Scientist: The target is an FeS cluster biogenesis domain-containing protein from Paenibacillus: MRVEFDSMAKERLEKALNGQPGYFKLITENEGCATGGIFNILLLSEAGATDKPLDSEAFSFLVDAQQEIYFEQTLRLKGHPTFPSFRLSSDSMLYSDHVIIKDRRENLNKAV

The starting nanobody, numbered sequentially rather than by an antibody scheme, is: QVQLQESGGGLVQAGGSLRLSCAASGRTSSIAIIGWFRQAPGKEREFVAAIIWSGGSTYDADSVKGRFAISRDNAKNTVYLQMNSLKPEDTAVYYCAAMLKPKSPNSDDVEVYWGQGTQVTVSS

Here is the predicted structure of the unmutated complex.
């Protein structure tokens, strides 16, 4: 499974990293419907035990092995010119036009 | 076509609060995301907060996290920005913006509509 990016998406992914290492995990929260779900990107410090790497030209992208079946083989992530969000699609389907990054790194550094 | 009208701006002392409103009209059923941007004198326009129309998920800029809250009135096509603990650095023109849903999976159309803006001035 592969993910491709436009230039706007690359800029936003780099900005989200903010000079720190991280893994972008593609997730879906399908509330009992396989054709409709909430899609987001988690920014994580580490890959989980069931996470699989995606083939990507840049960045470390992951998907949970059990969620891989919801996606086609080649994914495209496009940045919106205005809102800090992404369009996630394949050649034949639009998964979401409002994917956001949720940074979950450094959960233990709240006291600093 | 979507029309957006902001209200609720004004002058407030540091530490104070304001609530901005954005009333949407026209093709409002086509809205995917609606939210707020701001532009201070001599600076580029920056993202503040947004709400995803379906499901109501919200997200905001780090600079306002924990101080500002975006919400939607389910009975009206109105979005609110509650601004608390205001600082002089929050002084700007605040713009409402709405992004429409694409017509098809492969559509490159991105329709964004803007309001006229409302001035917020925070004095020390």
């Amino acid at each position: 499974m592969r993910v491709e990016f436009d230039s706007m998406a690359k800029e936003r992914l780099e900005k989200a990293l903010n000079g720190q290492p991280g893994y972008f995990k593609l997730i879906t929260e399908n509330e009992g419907c396989a054709t409709g779900g909430i899609f987001n990107i988690l920014l994580l410090s580490e890959a989980g035990a069931t996470d699989k790497p995606l083939d990507s030209e840049a960045f470390s992208f992951l998907v949970d092995a059990q969620q891989e079946i919801y996606f086609e083989q080649t994914l495209r992530l496009k940045g919106h010119p205005t809102f800090p969000s992404f369009r996630l699609s394949s050649d034949s389907m639009l998964y979401s036009d409002h994917v956001i990054i949720k940074d979950r790194r450094e959960n233990l550094n709240k006291a600093v | 076509q979507v029309q957006l009208q902001e209200s609720g701006g004004g002058l407030v002392q540091a530490g104070g609060s304001l609530r901005l409103s954005c009333a949407a009209s026209g093709r409002t059923s086509s809205i995917a995301i609606i939210g707020w941007f701001r532009q201070a004198p001599g600076k580029e326009r920056e993202f503040v907060a947004a709400i995803i129309w379906s499901g109501g998920s919200t997200y905001d800029a780090d600079s306002v996290k924990g101080r500002f809250a975006i919400s939607r009135d389910n009975a009206k096509n109105t979005v609110y920005l509650q601004m608390n603990s205001l600082k002089p650095e929050d002084t700007a023109v605040y713009y409402c913006a709405a992004m429409l849903k694409p017509k098809s999976p492969n559509s490159d159309d991105v329709e964004v509509y803007w309001g006229q803006g409302t001035q917020v001035t925070v004095s020390s």

All structures and binding outcomes here are computational predictions, and none has been measured.

What happens with S to R at position 54, M to D at position 99 and N to D at position 106?

Colleague: The modelled interface improves, making this mutant the current lead. In CDR3, M99 rests against target H80 and F83; D99 keeps those contacts and hydrogen-bonds to target H80 and H98, plausible partners for a carboxylate. In CDR2, R54 bonds to the target's T35 backbone, where serine has no stable contact. Binder D106 gives up asparagine's bond to the target's D91 backbone. No substitution can be credited alone.

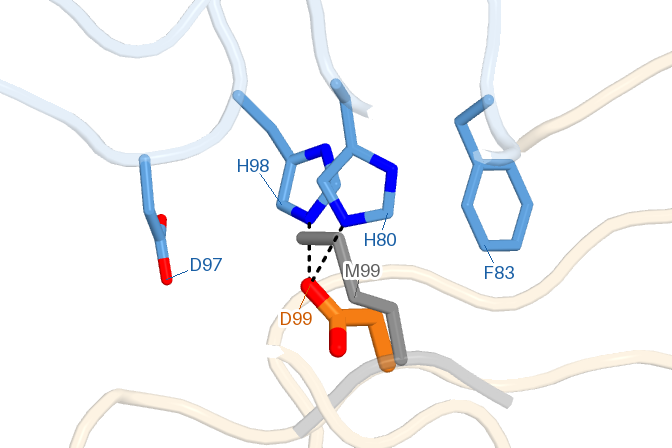
M to D at position 99, with the old side chain gray, the new one orange and target H80, F83, D97 and H98 blue. Here and below, any dashes link polar atoms that lie close in one sampled model; the text counts only contacts that most of the models share.

Scientist: What about G to S at position 35 with V to D at position 110?

Colleague: That is predicted to impair binding severely, so the lead stays. G35 in CDR1 grazes target F83, and V110 in CDR3 lies against target H80 and P81. The mutant cannot be placed reliably, so crowding by serine or burial of the new charge is only conjecture.

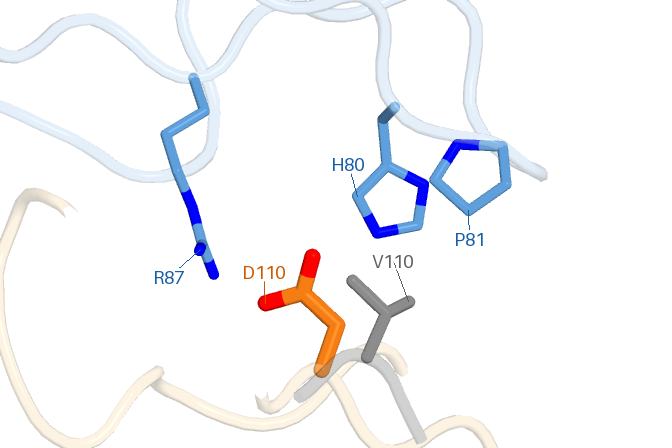
V to D at position 110, laid onto the earlier design's pose, with target H80, P81 and R87.

Scientist: And K to P at position 101 with D to E at position 109?

Colleague: This mutant is superior by the score and becomes the current lead. P101 settles against target D97, which lysine only brushes. Binder position 109 gains a backbone hydrogen bond to target R87, and binder P105 picks up target S92 and M93. Proline may steady CDR3 in a useful shape, though either substitution could be responsible.

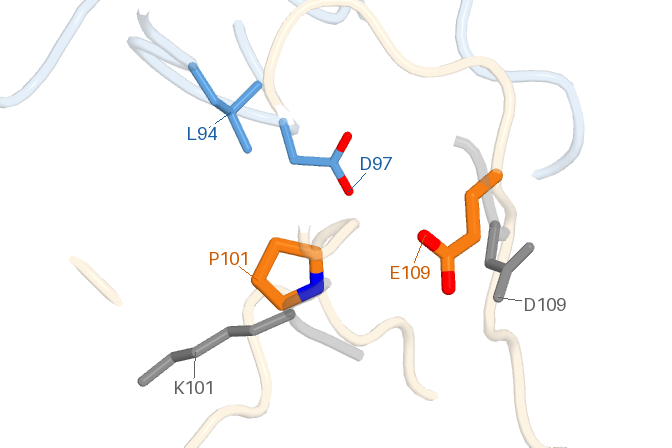
K to P at position 101 and D to E at position 109, with target L94 and D97.

Scientist: How do D to E at position 99 and P to A at position 101 fare?

Colleague: The modelled interface deteriorates sharply. E99 still touches target H80 and F83 but loses both histidine hydrogen bonds, perhaps because its extra methylene misplaces the carboxylate. A101 hardly reaches target D97, and binder E109 loses its bond to target R87. Neither substitution is kept.

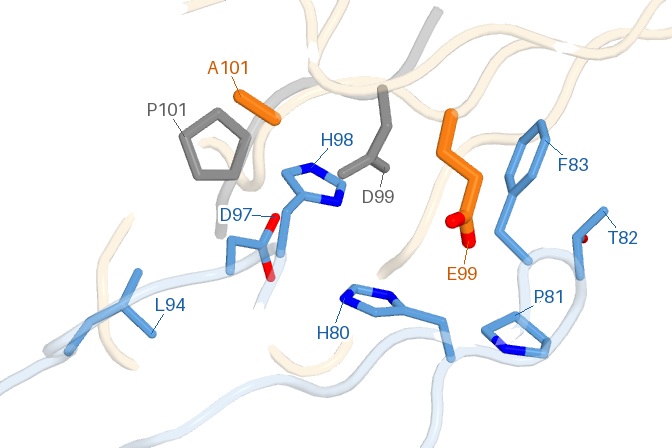
D to E at position 99 and P to A at position 101, with target H80, F83, D97 and H98.

Scientist: What of A to W at position 32 and Y to K at position 59?

Colleague: They are computed to be strongly unfavorable. In CDR1, W32 covers target S96, D97 and H98, where alanine only skims H98. In CDR2, however, K59 trades tyrosine's packing against target P84 and I100 for a bond to the target's I101 backbone. That nonpolar patch may prefer a ring.

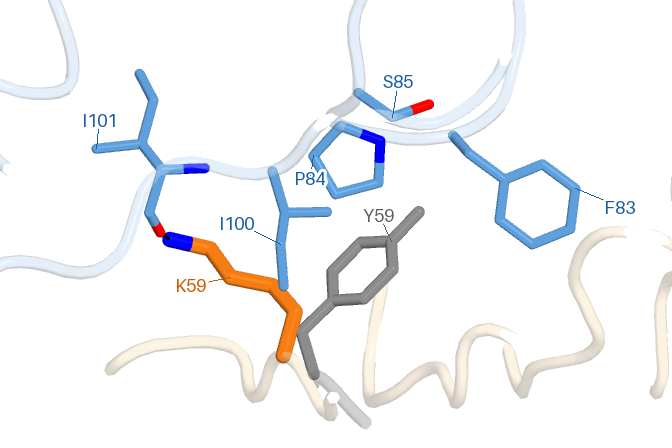
Y to K at position 59, with target P84, I100 and I101.

Scientist: And I to A at position 33 with I to H at position 52?

Colleague: The pair is predicted to improve binding and joins the current lead. A33 in CDR1 releases target F83 but keeps H98. H52 in CDR2 also keeps target H98, exchanging I100 for I38. Binder S57 now meets target I38, while binder Y59 packs against target H98 and hydrogen-bonds to it. Removing branched side chains may let CDR2 seat more closely.

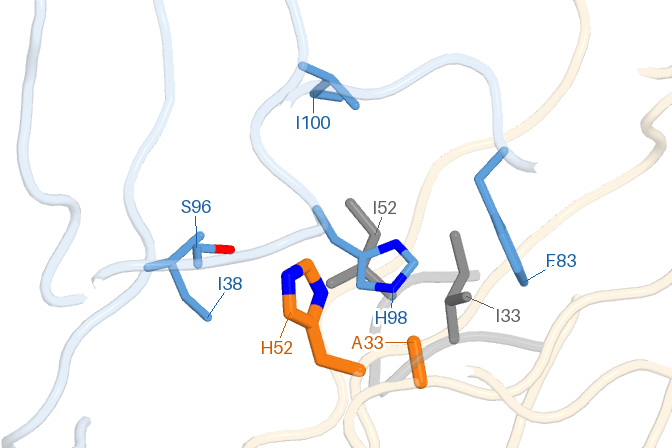
I to H at position 52 and I to A at position 33, with target I38, F83, H98 and I100.

Scientist: What follows from L to W at position 100 and E to T at position 109?

Colleague: They are expected to hurt greatly, so the lead stands. Tryptophan, like leucine, only brushes target D97, and T109 retains the backbone bond to target R87. Elsewhere, binder S57 leaves target I38, and binder D106 loses a salt bridge that it makes to target R76 in the lead, while gaining a backbone bond to target K78. These shifts don't clearly explain so large a drop.

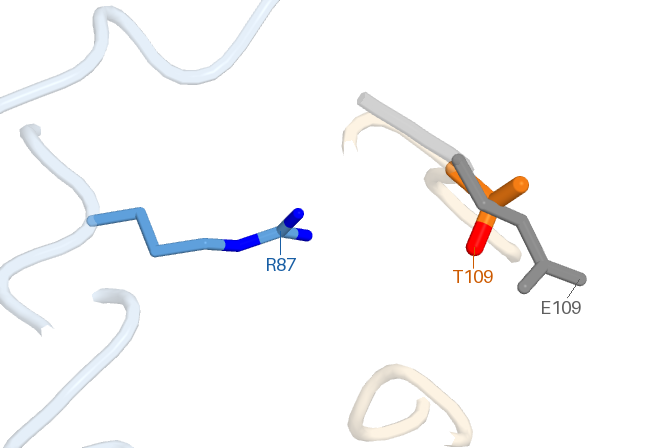
E to T at position 109, with target R87.

Scientist: How about I to L at position 34 and P to L at position 105?

Colleague: This mutant is inferior by the score. Position 34 in CDR1 loses a faint contact with target F83, while L105 covers target S92, M93 and L94 as proline does. Neighboring binder D106 loses its salt bridges to target R76 and K78, suggesting that proline helps position the loop.

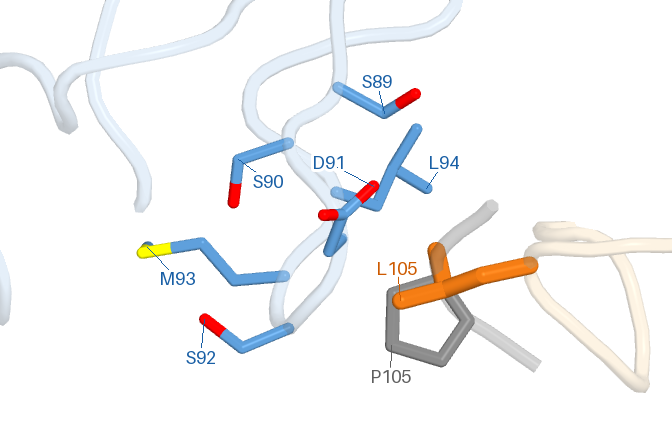
P to L at position 105, with target S92, M93 and L94.

Scientist: And D to S at position 99 with P to Y at position 105?

Colleague: Together they are computed to be unfavorable. S99 hydrogen-bonds to target H98 but no longer to H80. Y105 keeps proline's contacts and adds target D91, including a bond to its backbone, yet binder H52 and S57 both leave target I38. The gain apparently doesn't cover the losses.

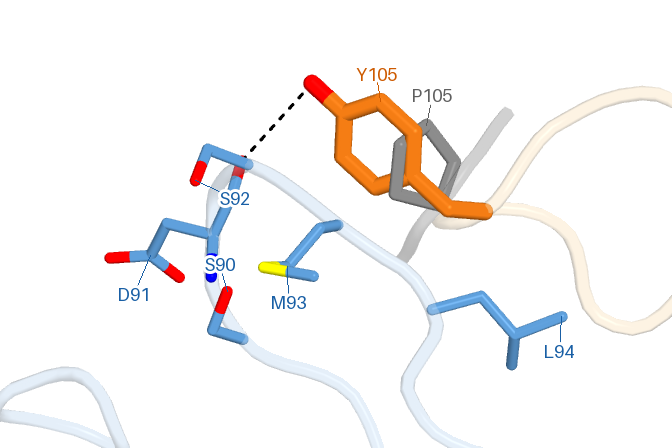
P to Y at position 105, with target D91, S92, M93 and L94.

Scientist: What about H to M at position 52, L to H at position 100 and P to F at position 105?

Colleague: The modelled interface deteriorates greatly. M52 holds target H98 but drops I38, and H100 loses leucine's light touch on target D97. F105 adds target D91 and a backbone bond to target R87. Binder S57 and Y59 also lose packing, so a loosened CDR2 may be the cost.

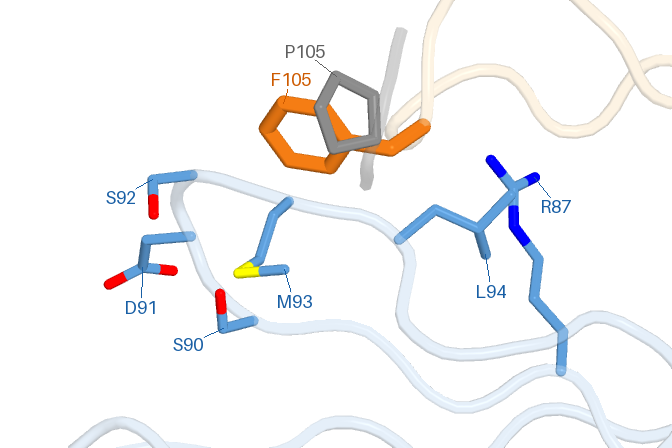
P to F at position 105, with target R87 and S90 through L94.

Scientist: How do I to T at position 34 and P to R at position 105 compare?

Colleague: The mutant is far inferior to the current lead by the score. T34 grazes target F83 as isoleucine does. R105 keeps proline's contacts and bonds to the target's D91 backbone. Binder H52 gains a bond to the target's H98 backbone, but it and S57 lose target I38, and binder Y59 stops packing against target H98. Again, CDR2 packing may outweigh new hydrogen bonds.

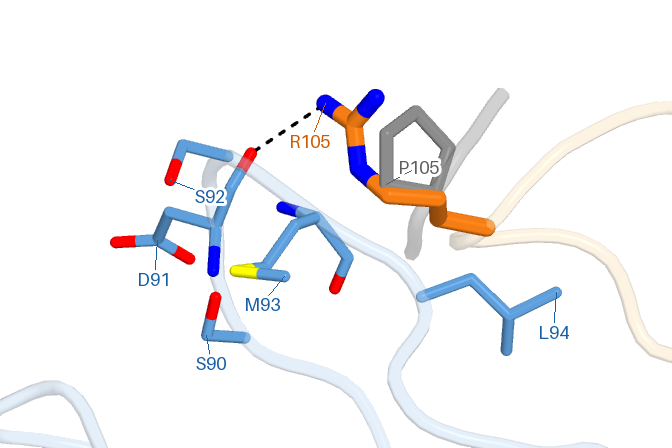
P to R at position 105, with target S90 through L94.

Scientist: And P to K at position 102 with P to Y at position 105?

Colleague: That is predicted to impair binding. P102 sits against target R87 and L94, which lysine scarcely reaches, perhaps repelled by the arginine. Y105 adds target D91, but binder D106 loses both salt bridges. Removing these prolines may also make CDR3 too flexible.

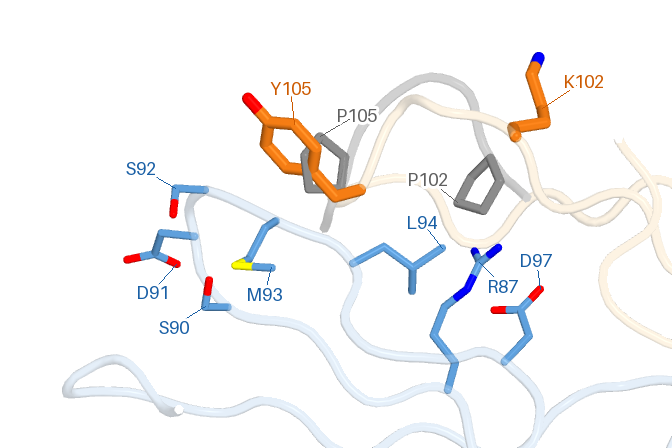
P to Y at position 105 and P to K at position 102, with target R87, D91, M93 and L94.

Scientist: What comes of D to T at position 99 and L to G at position 100?

Colleague: They are computed to be highly unfavorable. T99 bonds to target H80 but not H98, the reverse of serine, suggesting that one hydroxyl cannot replace the bridging carboxylate. G100 loses a marginal contact with target D97 and may slacken the loop. Binder A33 also leaves target H98.

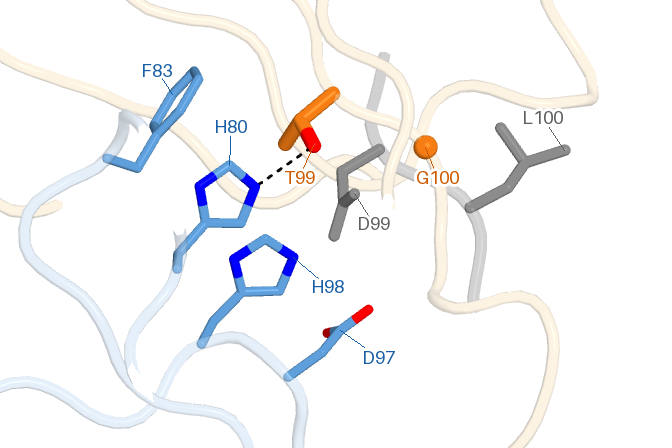
D to T at position 99 and L to G at position 100, with target H80, F83, D97 and H98.

Scientist: What about S to I at position 57 with D to E at position 99?

Colleague: A large loss of binding is predicted. I57 touches target I38 as serine does, although binder H52 loses that contact. E99 bonds to target H98 alone and presses against the like-charged target D97. Having the same charge as aspartate seems insufficient when the length differs.

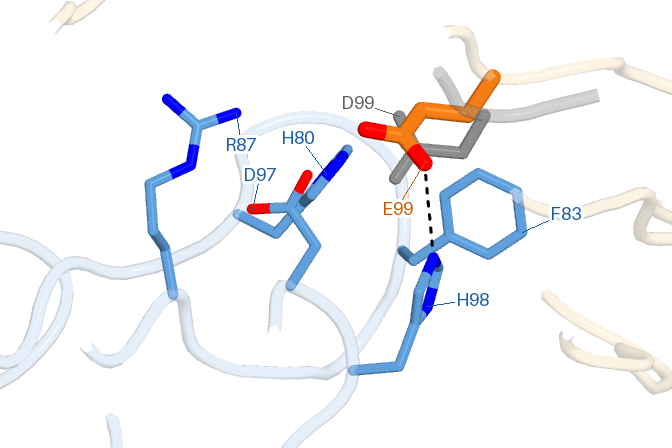
D to E at position 99, with target H80, F83, R87, D97 and H98.

Scientist: And A to K at position 32 with D to E at position 99?

Colleague: This pair is expected to hurt badly. K32 replaces a slight touch on target H98 with a salt bridge to target D97, but E99 bonds to neither histidine. The binder shifts, with its A33 leaving target H98 and its H52 and S57 leaving target I38.

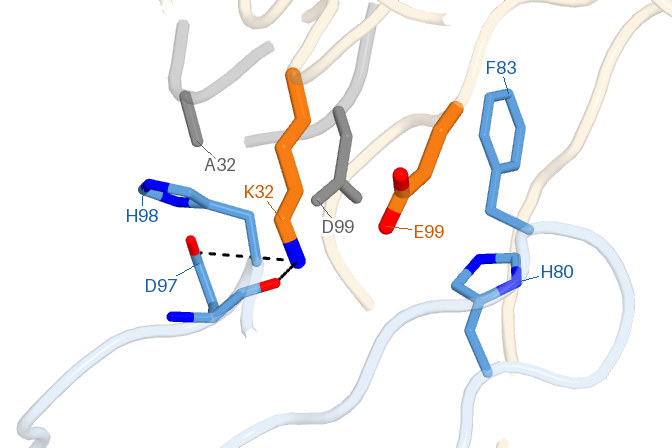
D to E at position 99 and A to K at position 32, with target H80, F83, D97 and H98.

Scientist: How about Y to S at position 59, D to W at position 99 and P to Q at position 102?

Colleague: By the score, the mutant is greatly inferior. It removes tyrosine's ring from target P84, H98 and I100, aspartate from the target's histidine pair, and proline from target R87 and L94. No trustworthy arrangement emerges, so the new contacts are unknown.

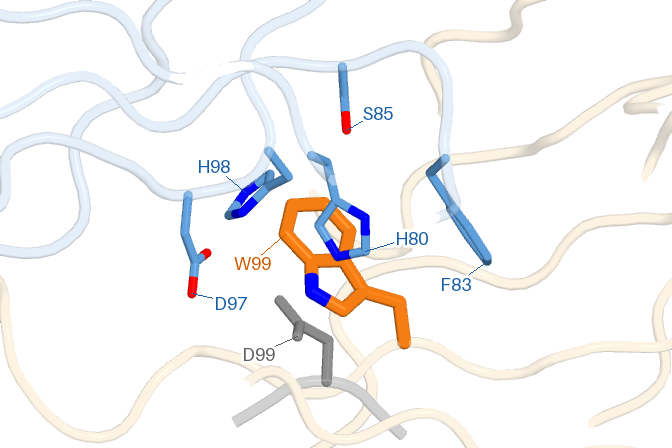
D to W at position 99, with target H80, F83, S85, D97 and H98.

Scientist: What happens with Y to F at position 59 and V to K at position 112?

Colleague: They are predicted to impair binding heavily. Phenylalanine lacks the hydroxyl that presumably bonds to target H98, and lysine puts a charge where V112 in CDR3 meets target T82. The modelled complex is too uncertain to show which matters.

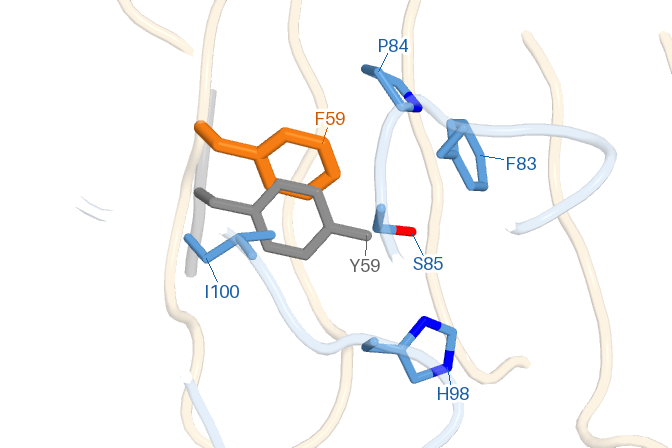
Y to F at position 59, with target P84, H98 and I100.

Scientist: And P to K at position 105 with V to D at position 112?

Colleague: The modelled interface deteriorates markedly. K105 extends proline's contacts to target S90 and D91, bonding to the latter's backbone, and D112 adds a hydrogen bond to target T82. However, binder H52 and S57 lose target I38, and binder D106 loses its bridge to target R76. Stripping water from the new charges may also cost more than their bonds return.

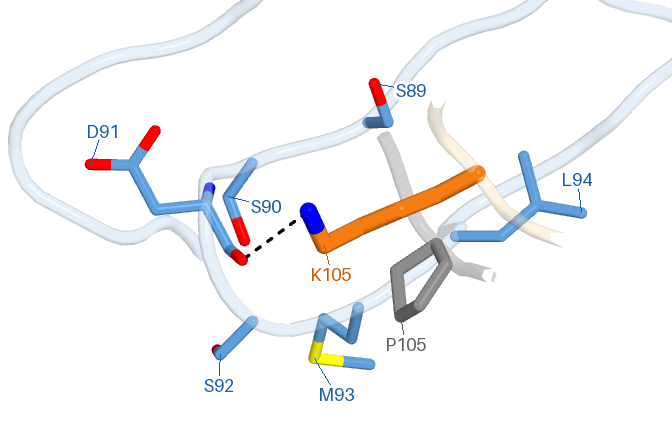
P to K at position 105, with target S89 through L94.

Scientist: Which design comes out best overall?

Colleague: The current lead, which is far superior to the start by the score and has a confidently predicted interface. It carries the new residues A33, H52, R54, D99, P101, D106 and E109: QVQLQESGGGLVQAGGSLRLSCAASGRTSSIAAIGWFRQAPGKEREFVAAIHWRGGSTYDADSVKGRFAISRDNAKNTVYLQMNSLKPEDTAVYYCAADLPPKSPDSDEVEVYWGQGTQVTVSS

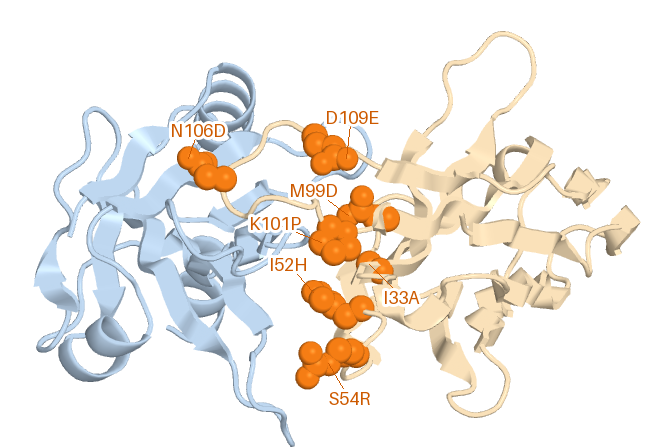
The whole final complex, with the target pale blue, the binder pale orange and side chains that differ from the start as orange spheres.

Scientist: What does this target want from a binder?

Colleague: The predictions favor aspartate at binder position 99, the only residue tried there that bonds to both target H80 and H98. They favor nonpolar cover over target P81 to P84, supplied by binder F37, F47, A50, V110, V112 and W114. Around target I38, H98 and I100, they favor a small residue at 33, histidine at 52 and tyrosine at 59, with S57 in contact. In CDR3, they favor prolines at 102 and 105 against target L94, aspartates at 106 and 108 facing the target's R76 and K78 patch, and backbone bonds from 107 and 109 to target R87.

Because substitutions always come in groups, each preference is an inference. With that caution, the predictions argue against replacing binder D99, Y59 or those prolines, placing charges at 110 or 112, and gaining peripheral contacts at the expense of CDR2 packing on target I38 and H98.